User: The target is prefoldin subunit 2 from a fungus (Fungi incertae sedis), and the binder is a nanobody.

Target: MSQNDIVKEFNAYKQELQGLASKAGELEMEIEEHKLVIDTIKPMEPERTCFRLINGVLVERTVKEVLPALEANLEGISKIISVIMEQYKKKETEFIEFQKKNKIRDGQINQS

Starting nanobody: EVQLVESGGGLVQAGGSLRLSCVASGIIFSNTFMAWYRQPPGNERDWVATIWRSIIAYADSVKGRFTVSRDNAKNTLYLQMNSLEPEDTATYYCWDGRRMIWGQGTLVTVSS

Predicted complex (target, then binder):
């Protein structure tokens, strides 16, 4: 493997790991937002009206309609985060092995 | 009006395959999460799989047998179901996480 190939692959690993971390962070924020809304509306009367903006149109909903929908979203988001974390761990392990095989130490390769 | 329409359900023998489609009408699929759920007869709706961007999470019970894909040009979400078992018998629903809407469902019956 040429020196240029090693630098390219090193940077590719770093970009992928950063991308996975960024995606997990986005979804954690989505989870926090969903939980906040759930905590706010959960004690309200089930028939109480909530309005939502969908594609520029204000859509009327009730608490009993919105609450299960938010919980379904939380379920799906949480599962995707689990997959991202598995991918991150696998890629991190590959990166460590790549560095060992090419005798790379921290700080030896400039990032481009 | 925004709608999700599932199709492709039917009667199939154990070990068989089906491909379900979920077509959005009146909307363009966003790059947000979508999901497949299923409701076995007399039971509650169970999570099957979620897709967010290029990342897919599957329920353990379907992992390795079911594959989710998305065709943004056709506004269609797919569920390819292989090695079907009688326990997969259910009405399958498409879920749009951004708009928080369900499709009408398509019935899959797997006979022994």
């Amino acid at each position: 493997m040429s020196q240029n190939d090693i630098v390219k692959e090193f940077n590719a690993y770093k970009q992928e790991l950063q991308g996975l971390a960024s995606k997990a962070g986005e979804l954690e924020m989505e989870i926090e937002e969903h939980k906040l809304v759930i905590d706010t509306i959960k004690p309200m009367e089930p028939e109480r009206t909530c309005f939502r903006l969908i594609n520029g149109v204000l859509v009327e909903r009730t608490v009993k309609e919105v609450l299960p929908a938010l919980e379904a979203n939380l379920e799906g988001i949480s599962k995707i985060i689990s997959v991202i974390m598995e991918q991150y761990k696998k890629k991190e392990t590959e990166f460590i092995e790549f560095q060992k095989k090419n005798k790379i130490r921290d700080g030896q390769i400039n990032q481009s | 009006e925004v709608q999700l329409v599932e199709s492709g359900g039917g009667l199939v023998q154990a070990g068989g395959s089906l491909r379900l489609s979920c077509v959005a009408s009146g909307i363009i699929f966003s790059n947000t999460f979508m999901a497949w759920y299923r409701q076995p007869p007399g039971n509650e709706r169970d999570w099957v799989a979620t897709i967010w961007r290029s990342i897919i999470a599957y329920a353990d019970s379907v992992k390795g047998r079911f594959t989710v894909s998305r065709d943004n040009a056709k506004n269609t979400l797919y569920l390819q179901m292989n090695s079907l078992e009688p326990e997969d018998t259910a009405t399958y629903y498409c879920w749009d996480g951004r708009r928080m809407i369900w499709g009408q469902g398509t019935l899959v019956t797997v006979s022994s």

Where is the site?

Reply: It spans the target's helices around K23 to L27 and A69 to I84, plus strand residues R52, I54 and R61 and loop residue N55. Numbering is sequential along each chain, with no antibody scheme. All structures and effects here come from computation rather than experiment.

User: The first step is F33Y in CDR1, where F33 rests against target N73 and I77. Any binding benefit?

Reply: None. It is a large predicted liability, and the variant has no reliable placement on the target. The added hydroxyl may not fit there.

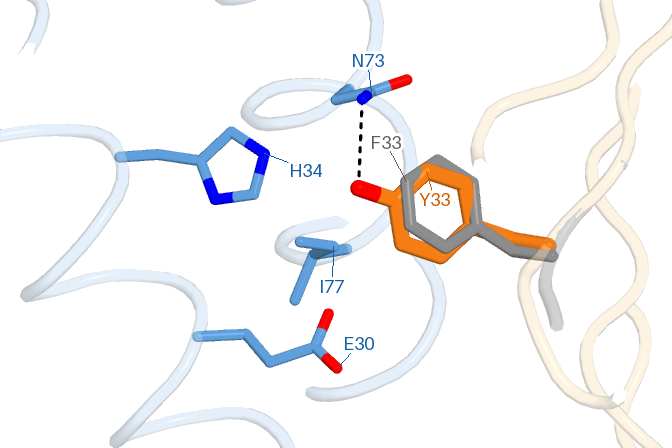
F33Y with target E30, H34, N73 and I77, showing the old side chain in gray, the new in orange and target residues in blue. These views use one predicted model apiece and draw its polar contacts as dashes; the text counts only contacts that most of the models share.

User: If that same phenylalanine becomes glutamate, F33E, which way does binding move?

Reply: Sharply downward, the predictions say, with no trustworthy pose. A charge beside the target's nonpolar I77 is probably costly.

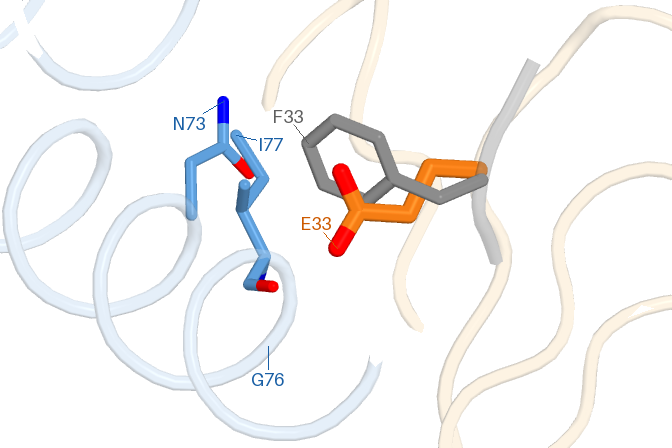
F33E laid onto the earlier design's pose, with target N73, G76 and I77.

User: In CDR2, I56 only grazes target I80 and V83. Would I56F bind better or worse?

Reply: Worse, as modelled. The ring skims the same residues, so the contacts don't explain the drop.

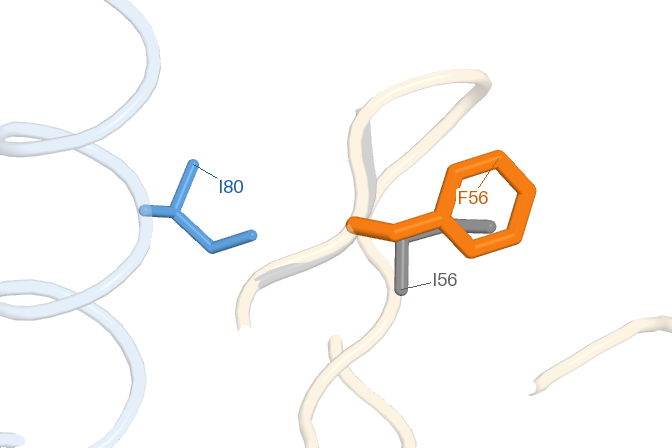
I56F with target I80.

User: CDR2's W52 lies against target K23, L27 and I80, and its A57 against target K79 and I80. Is binding better with W52Y and A57Y?

Reply: No, it is predicted to be far worse, and no dependable complex emerges. A smaller ring at 52 or crowding at 57 could be responsible.

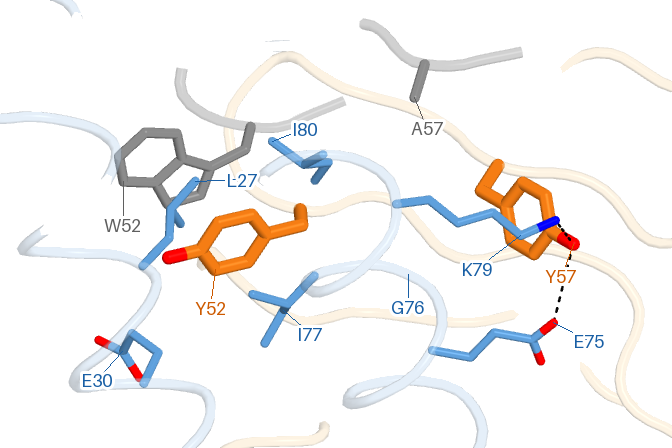
W52Y and A57Y with target residues including L27, K79 and I80.

User: Binder F33 meets target N73 and I77, and CDR3's G97 makes a backbone hydrogen bond to that N73. What change comes from F33M with G97E?

Reply: None, by prediction. M33 shifts to target L27 and I80, while E97 sits near the like charge of target E30. Binder Y37 loses its hydrogen bond to target A72, and binder W95 its packing against target N73. Gains and losses may cancel, and the starting sequence remains the working design.

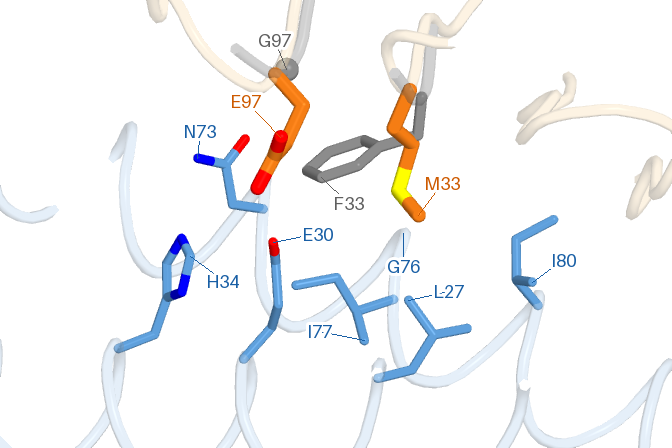
F33M and G97E with target residues including L27, E30, N73 and I80.

User: Binder G97 bonds to target N73, and binder R99 leans on target I54. Any benefit from G97A with R99F?

Reply: None; the pair is a predicted liability. Both contacts survive, but binder F33 trades target N73 for L27 and I80. That shift may matter, though neither mutation can be singled out.

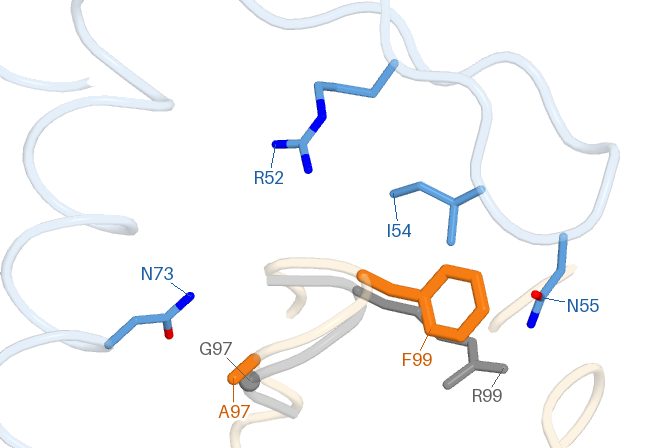
G97A and R99F with target R52, I54, N55 and N73.

User: CDR2's T50 sits against target G76 and I80, and binder R99 against target I54. If the working design acquires T50L and R99E, where does binding go?

Reply: Far downward in the prediction, which leaves the pose uncertain. Leucine may be too bulky so near the helix, but the charge reversal could also contribute.

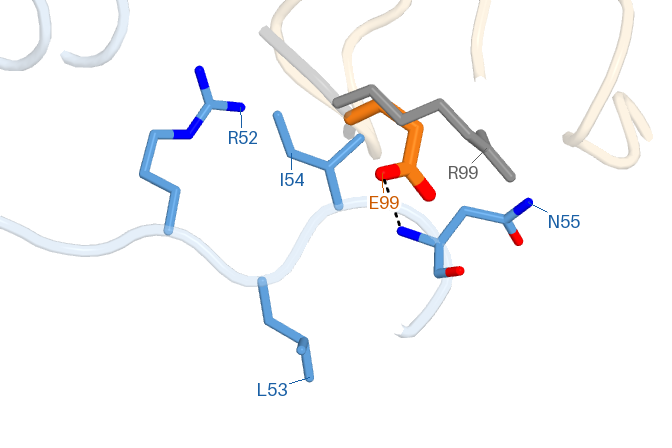
R99E with target R52, L53, I54 and N55.

User: CDR3's W95 covers target A69, A72 and N73 and hydrogen-bonds to the last. Would W95I, together with R99T beside target I54, bind better or worse?

Reply: Worse, as computed. I95 reaches only target A69, T99 keeps target I54, and binder W102 picks up target A72. Losing the broad ring and its hydrogen bond is a plausible cause.

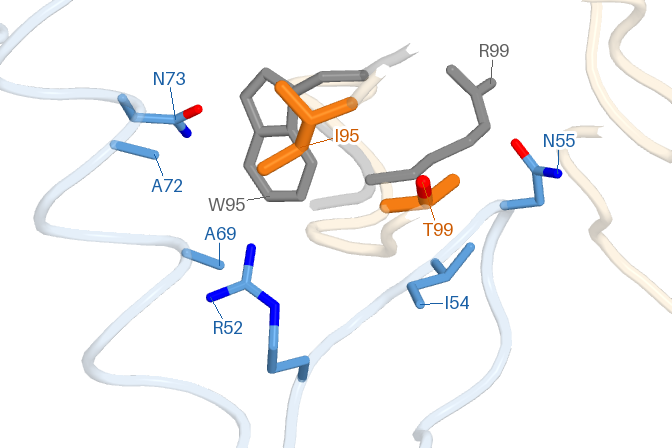
W95I and R99T with target residues including I54, A69, A72 and N73.

User: CDR3's M100 nestles among target R52, A69, L70 and N73. Does the nanobody bind better with M100Q?

Reply: No, predicted binding is far worse, without a credible pose. A neutral amide may give up methionine's nonpolar packing for little in return.

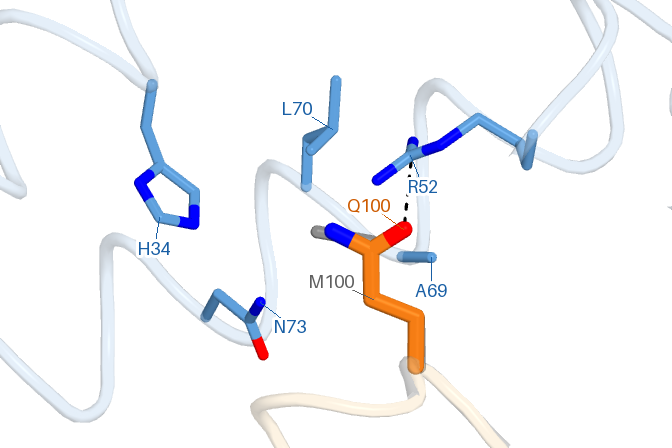
M100Q with target H34, R52, A69, L70 and N73.

User: Binder F33 contacts target N73 and I77, while binder I56 brushes target I80 and V83. A verdict on F33L with I56T?

Reply: Improvement, as predicted, and both join the working design. L33 fits against target G76 and I77, T56 stays peripheral, and binder A57 loses target I80. Leucine may suit this helix face better than a ring, though the credit cannot be divided.

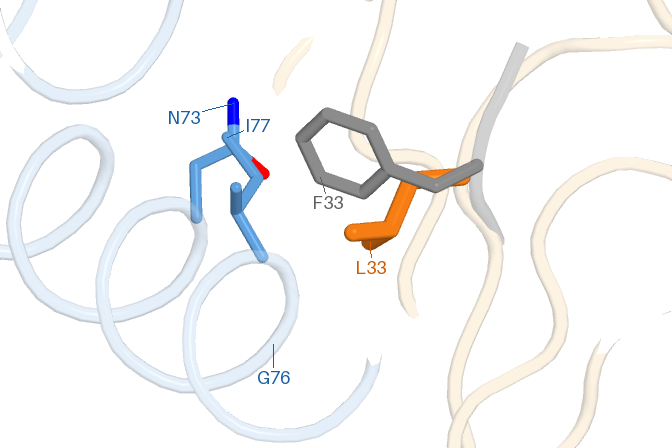
F33L with target N73, G76 and I77.

User: Binder M100 now touches target R52, A69 and L70. Any benefit from M100E?

Reply: Yes, a predicted benefit, and it is carried forward. E100 keeps target A69 and forms a salt bridge with target R52. Since similarly shaped glutamine fares badly, the charge probably pays for the lost packing.

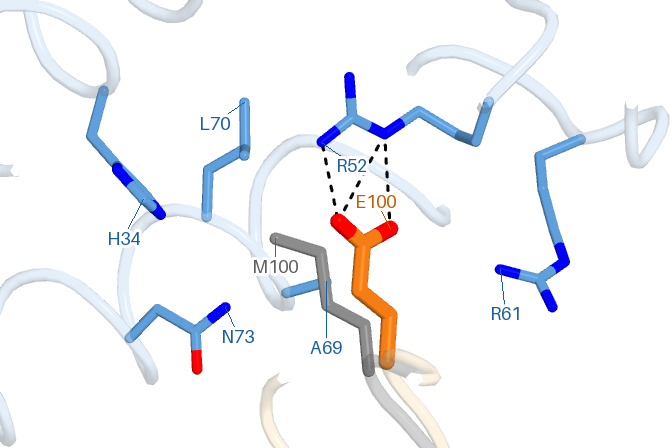
M100E with target residues including R52, R61, A69 and L70.

User: Binder W52 spans target K23, L27 and I80, and binder T56 hardly reaches target I80 and V83. Which way would W52M with T56D move binding?

Reply: Downward is the expectation. M52 holds target L27 and I80 but loses K23, while D56 remains marginal. Methionine may cover too little of this patch, although aspartate could share the blame.

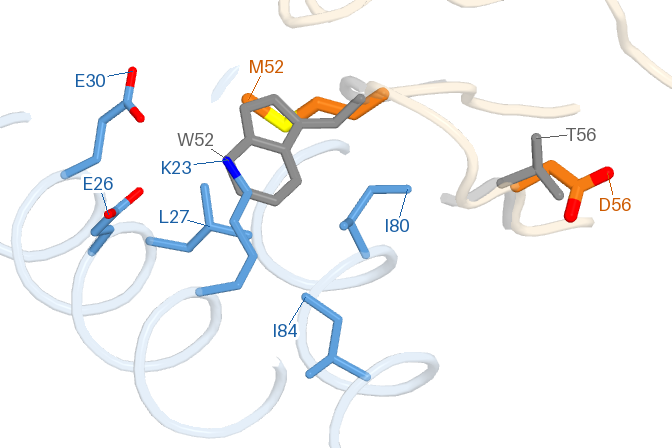
W52M and T56D with target residues including K23, L27 and I80.

User: CDR2's I51 grazes target I80, and binder R99 rests on target I54. Better or worse with I51M and R99L?

Reply: Neither; modelled binding is about the same, so neither is kept. M51 still grazes target I80, and L99 only skims target I54, N55 and R61. Arginine's packing at 99 therefore seems dispensable.

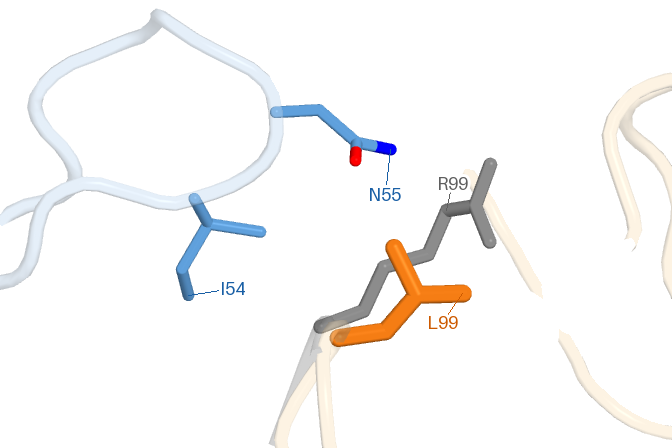
R99L with target I54 and N55.

User: Binder E100 pairs with target R52 and touches A69, while binder T56 brushes target I80 and V83. Is binding better with T56V and E100Q?

Reply: No, it is computed to be worse. Q100 retains target A69 without the salt bridge, V56 stays marginal, and binder A57 regains target I80. This again suggests that the charge matters, though this step changes two residues.

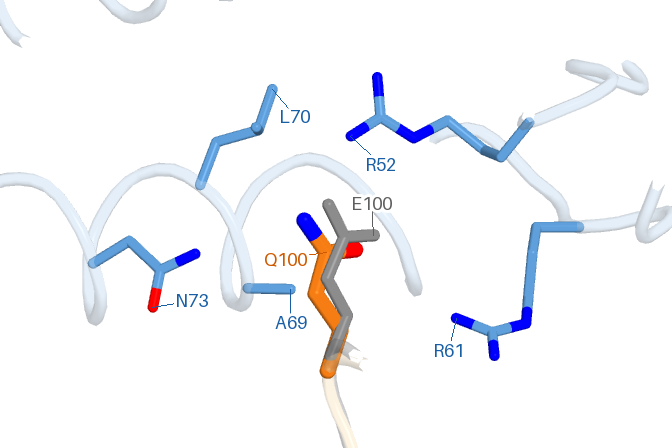
E100Q with target R52, R61, A69, L70 and N73.

User: E100D shortens that same side chain facing target R52 and A69. The consequence?

Reply: Decline, and a large predicted one. D100 touches target A69 but loses the salt bridge. Binder R99 gains a hydrogen bond to target N55, yet binder L33 loses target I77, and framework Y37 and W47 lose target E75. Aspartate is probably too short to place its charge well.

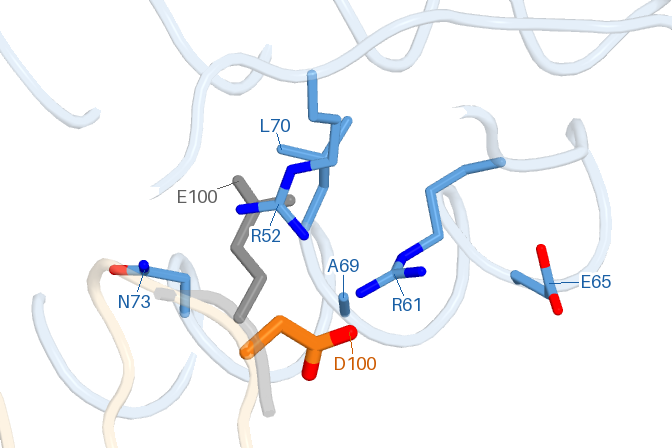
E100D with target residues including R52, R61 and A69.

User: CDR2's S54 has no consistent target contact, and CDR3's R98 hydrogen-bonds to target N55. Any benefit from S54D with R98G?

Reply: Yes, a predicted benefit, and both enter the working design. D54 forms a salt bridge with target K23, while G98 only brushes target I54. The new charge pair plausibly outweighs the lost bond, but neither mutation appears alone.

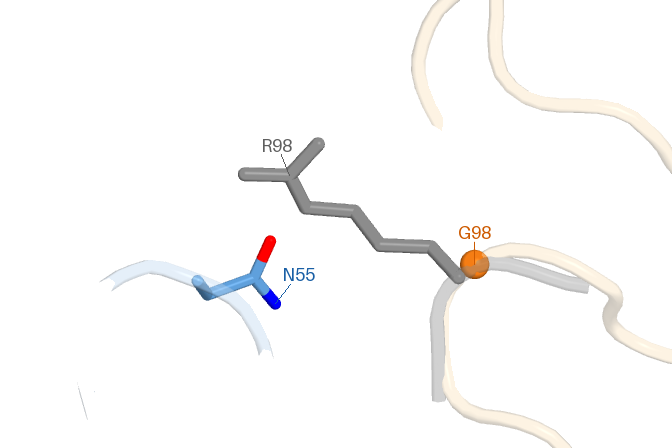
R98G with target N55.

User: CDR2's I55 lies on target I80, V83 and I84, and binder T56 skims the first two. With I55P and T56R, where would binding move?

Reply: Steeply downward, by prediction, so neither is kept. P55 meets target I84 and Q87, R56 stays peripheral, and binder D54 loses its bridge to target K23. Proline may reshape the loop, though arginine's share is unknown.

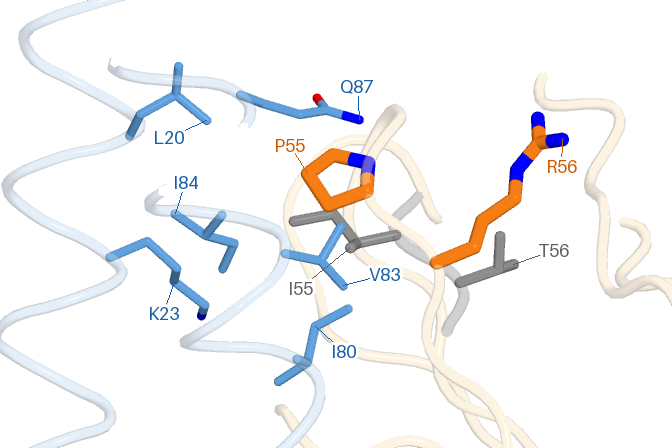
I55P and T56R with target residues including K23, I80, V83, I84 and Q87.

User: Which design is best overall?

Reply: The one carrying F33L, S54D, I56T, R98G and M100E, which has a confidently modelled interface and far better predicted binding than the start.

Final nanobody: EVQLVESGGGLVQAGGSLRLSCVASGIIFSNTLMAWYRQPPGNERDWVATIWRDITAYADSVKGRFTVSRDNAKNTLYLQMNSLEPEDTATYYCWDGGREIWGQGTLVTVSS

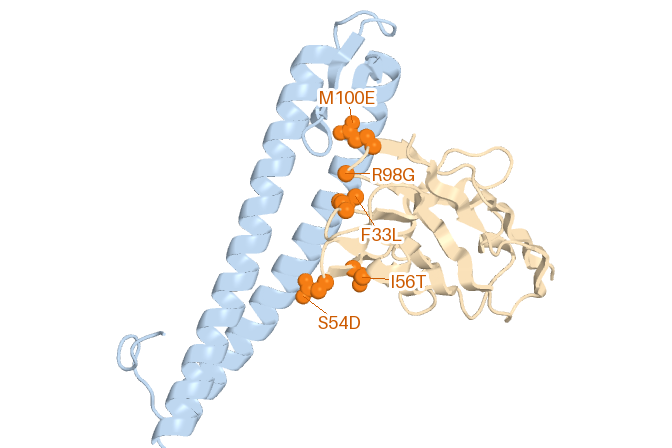
The whole final complex, with the target pale blue, the binder pale orange and side chains that differ from the start as orange spheres.

User: What does this target want from a binder?

Reply: The predictions favor close packing along the helices, flanked by salt bridges. On the binder, that means leucine at 33, tryptophans at 52 and 95, isoleucine at 55 and small residues at 50 and 57, although much of this rests on paired mutations. Framework Y37 and W47 add contacts around target E75.

The best-supported charge is glutamate at binder 100, long enough to reach target R52. Binder D54 and R53 pair with target K23 and E26, respectively.

The predictions argue against tyrosine or glutamate at binder 33, phenylalanine at 56, and glutamine or aspartate at 100. More tentatively, they disfavor shrinking either tryptophan, adding bulk at 50 or 57, and placing proline at 55.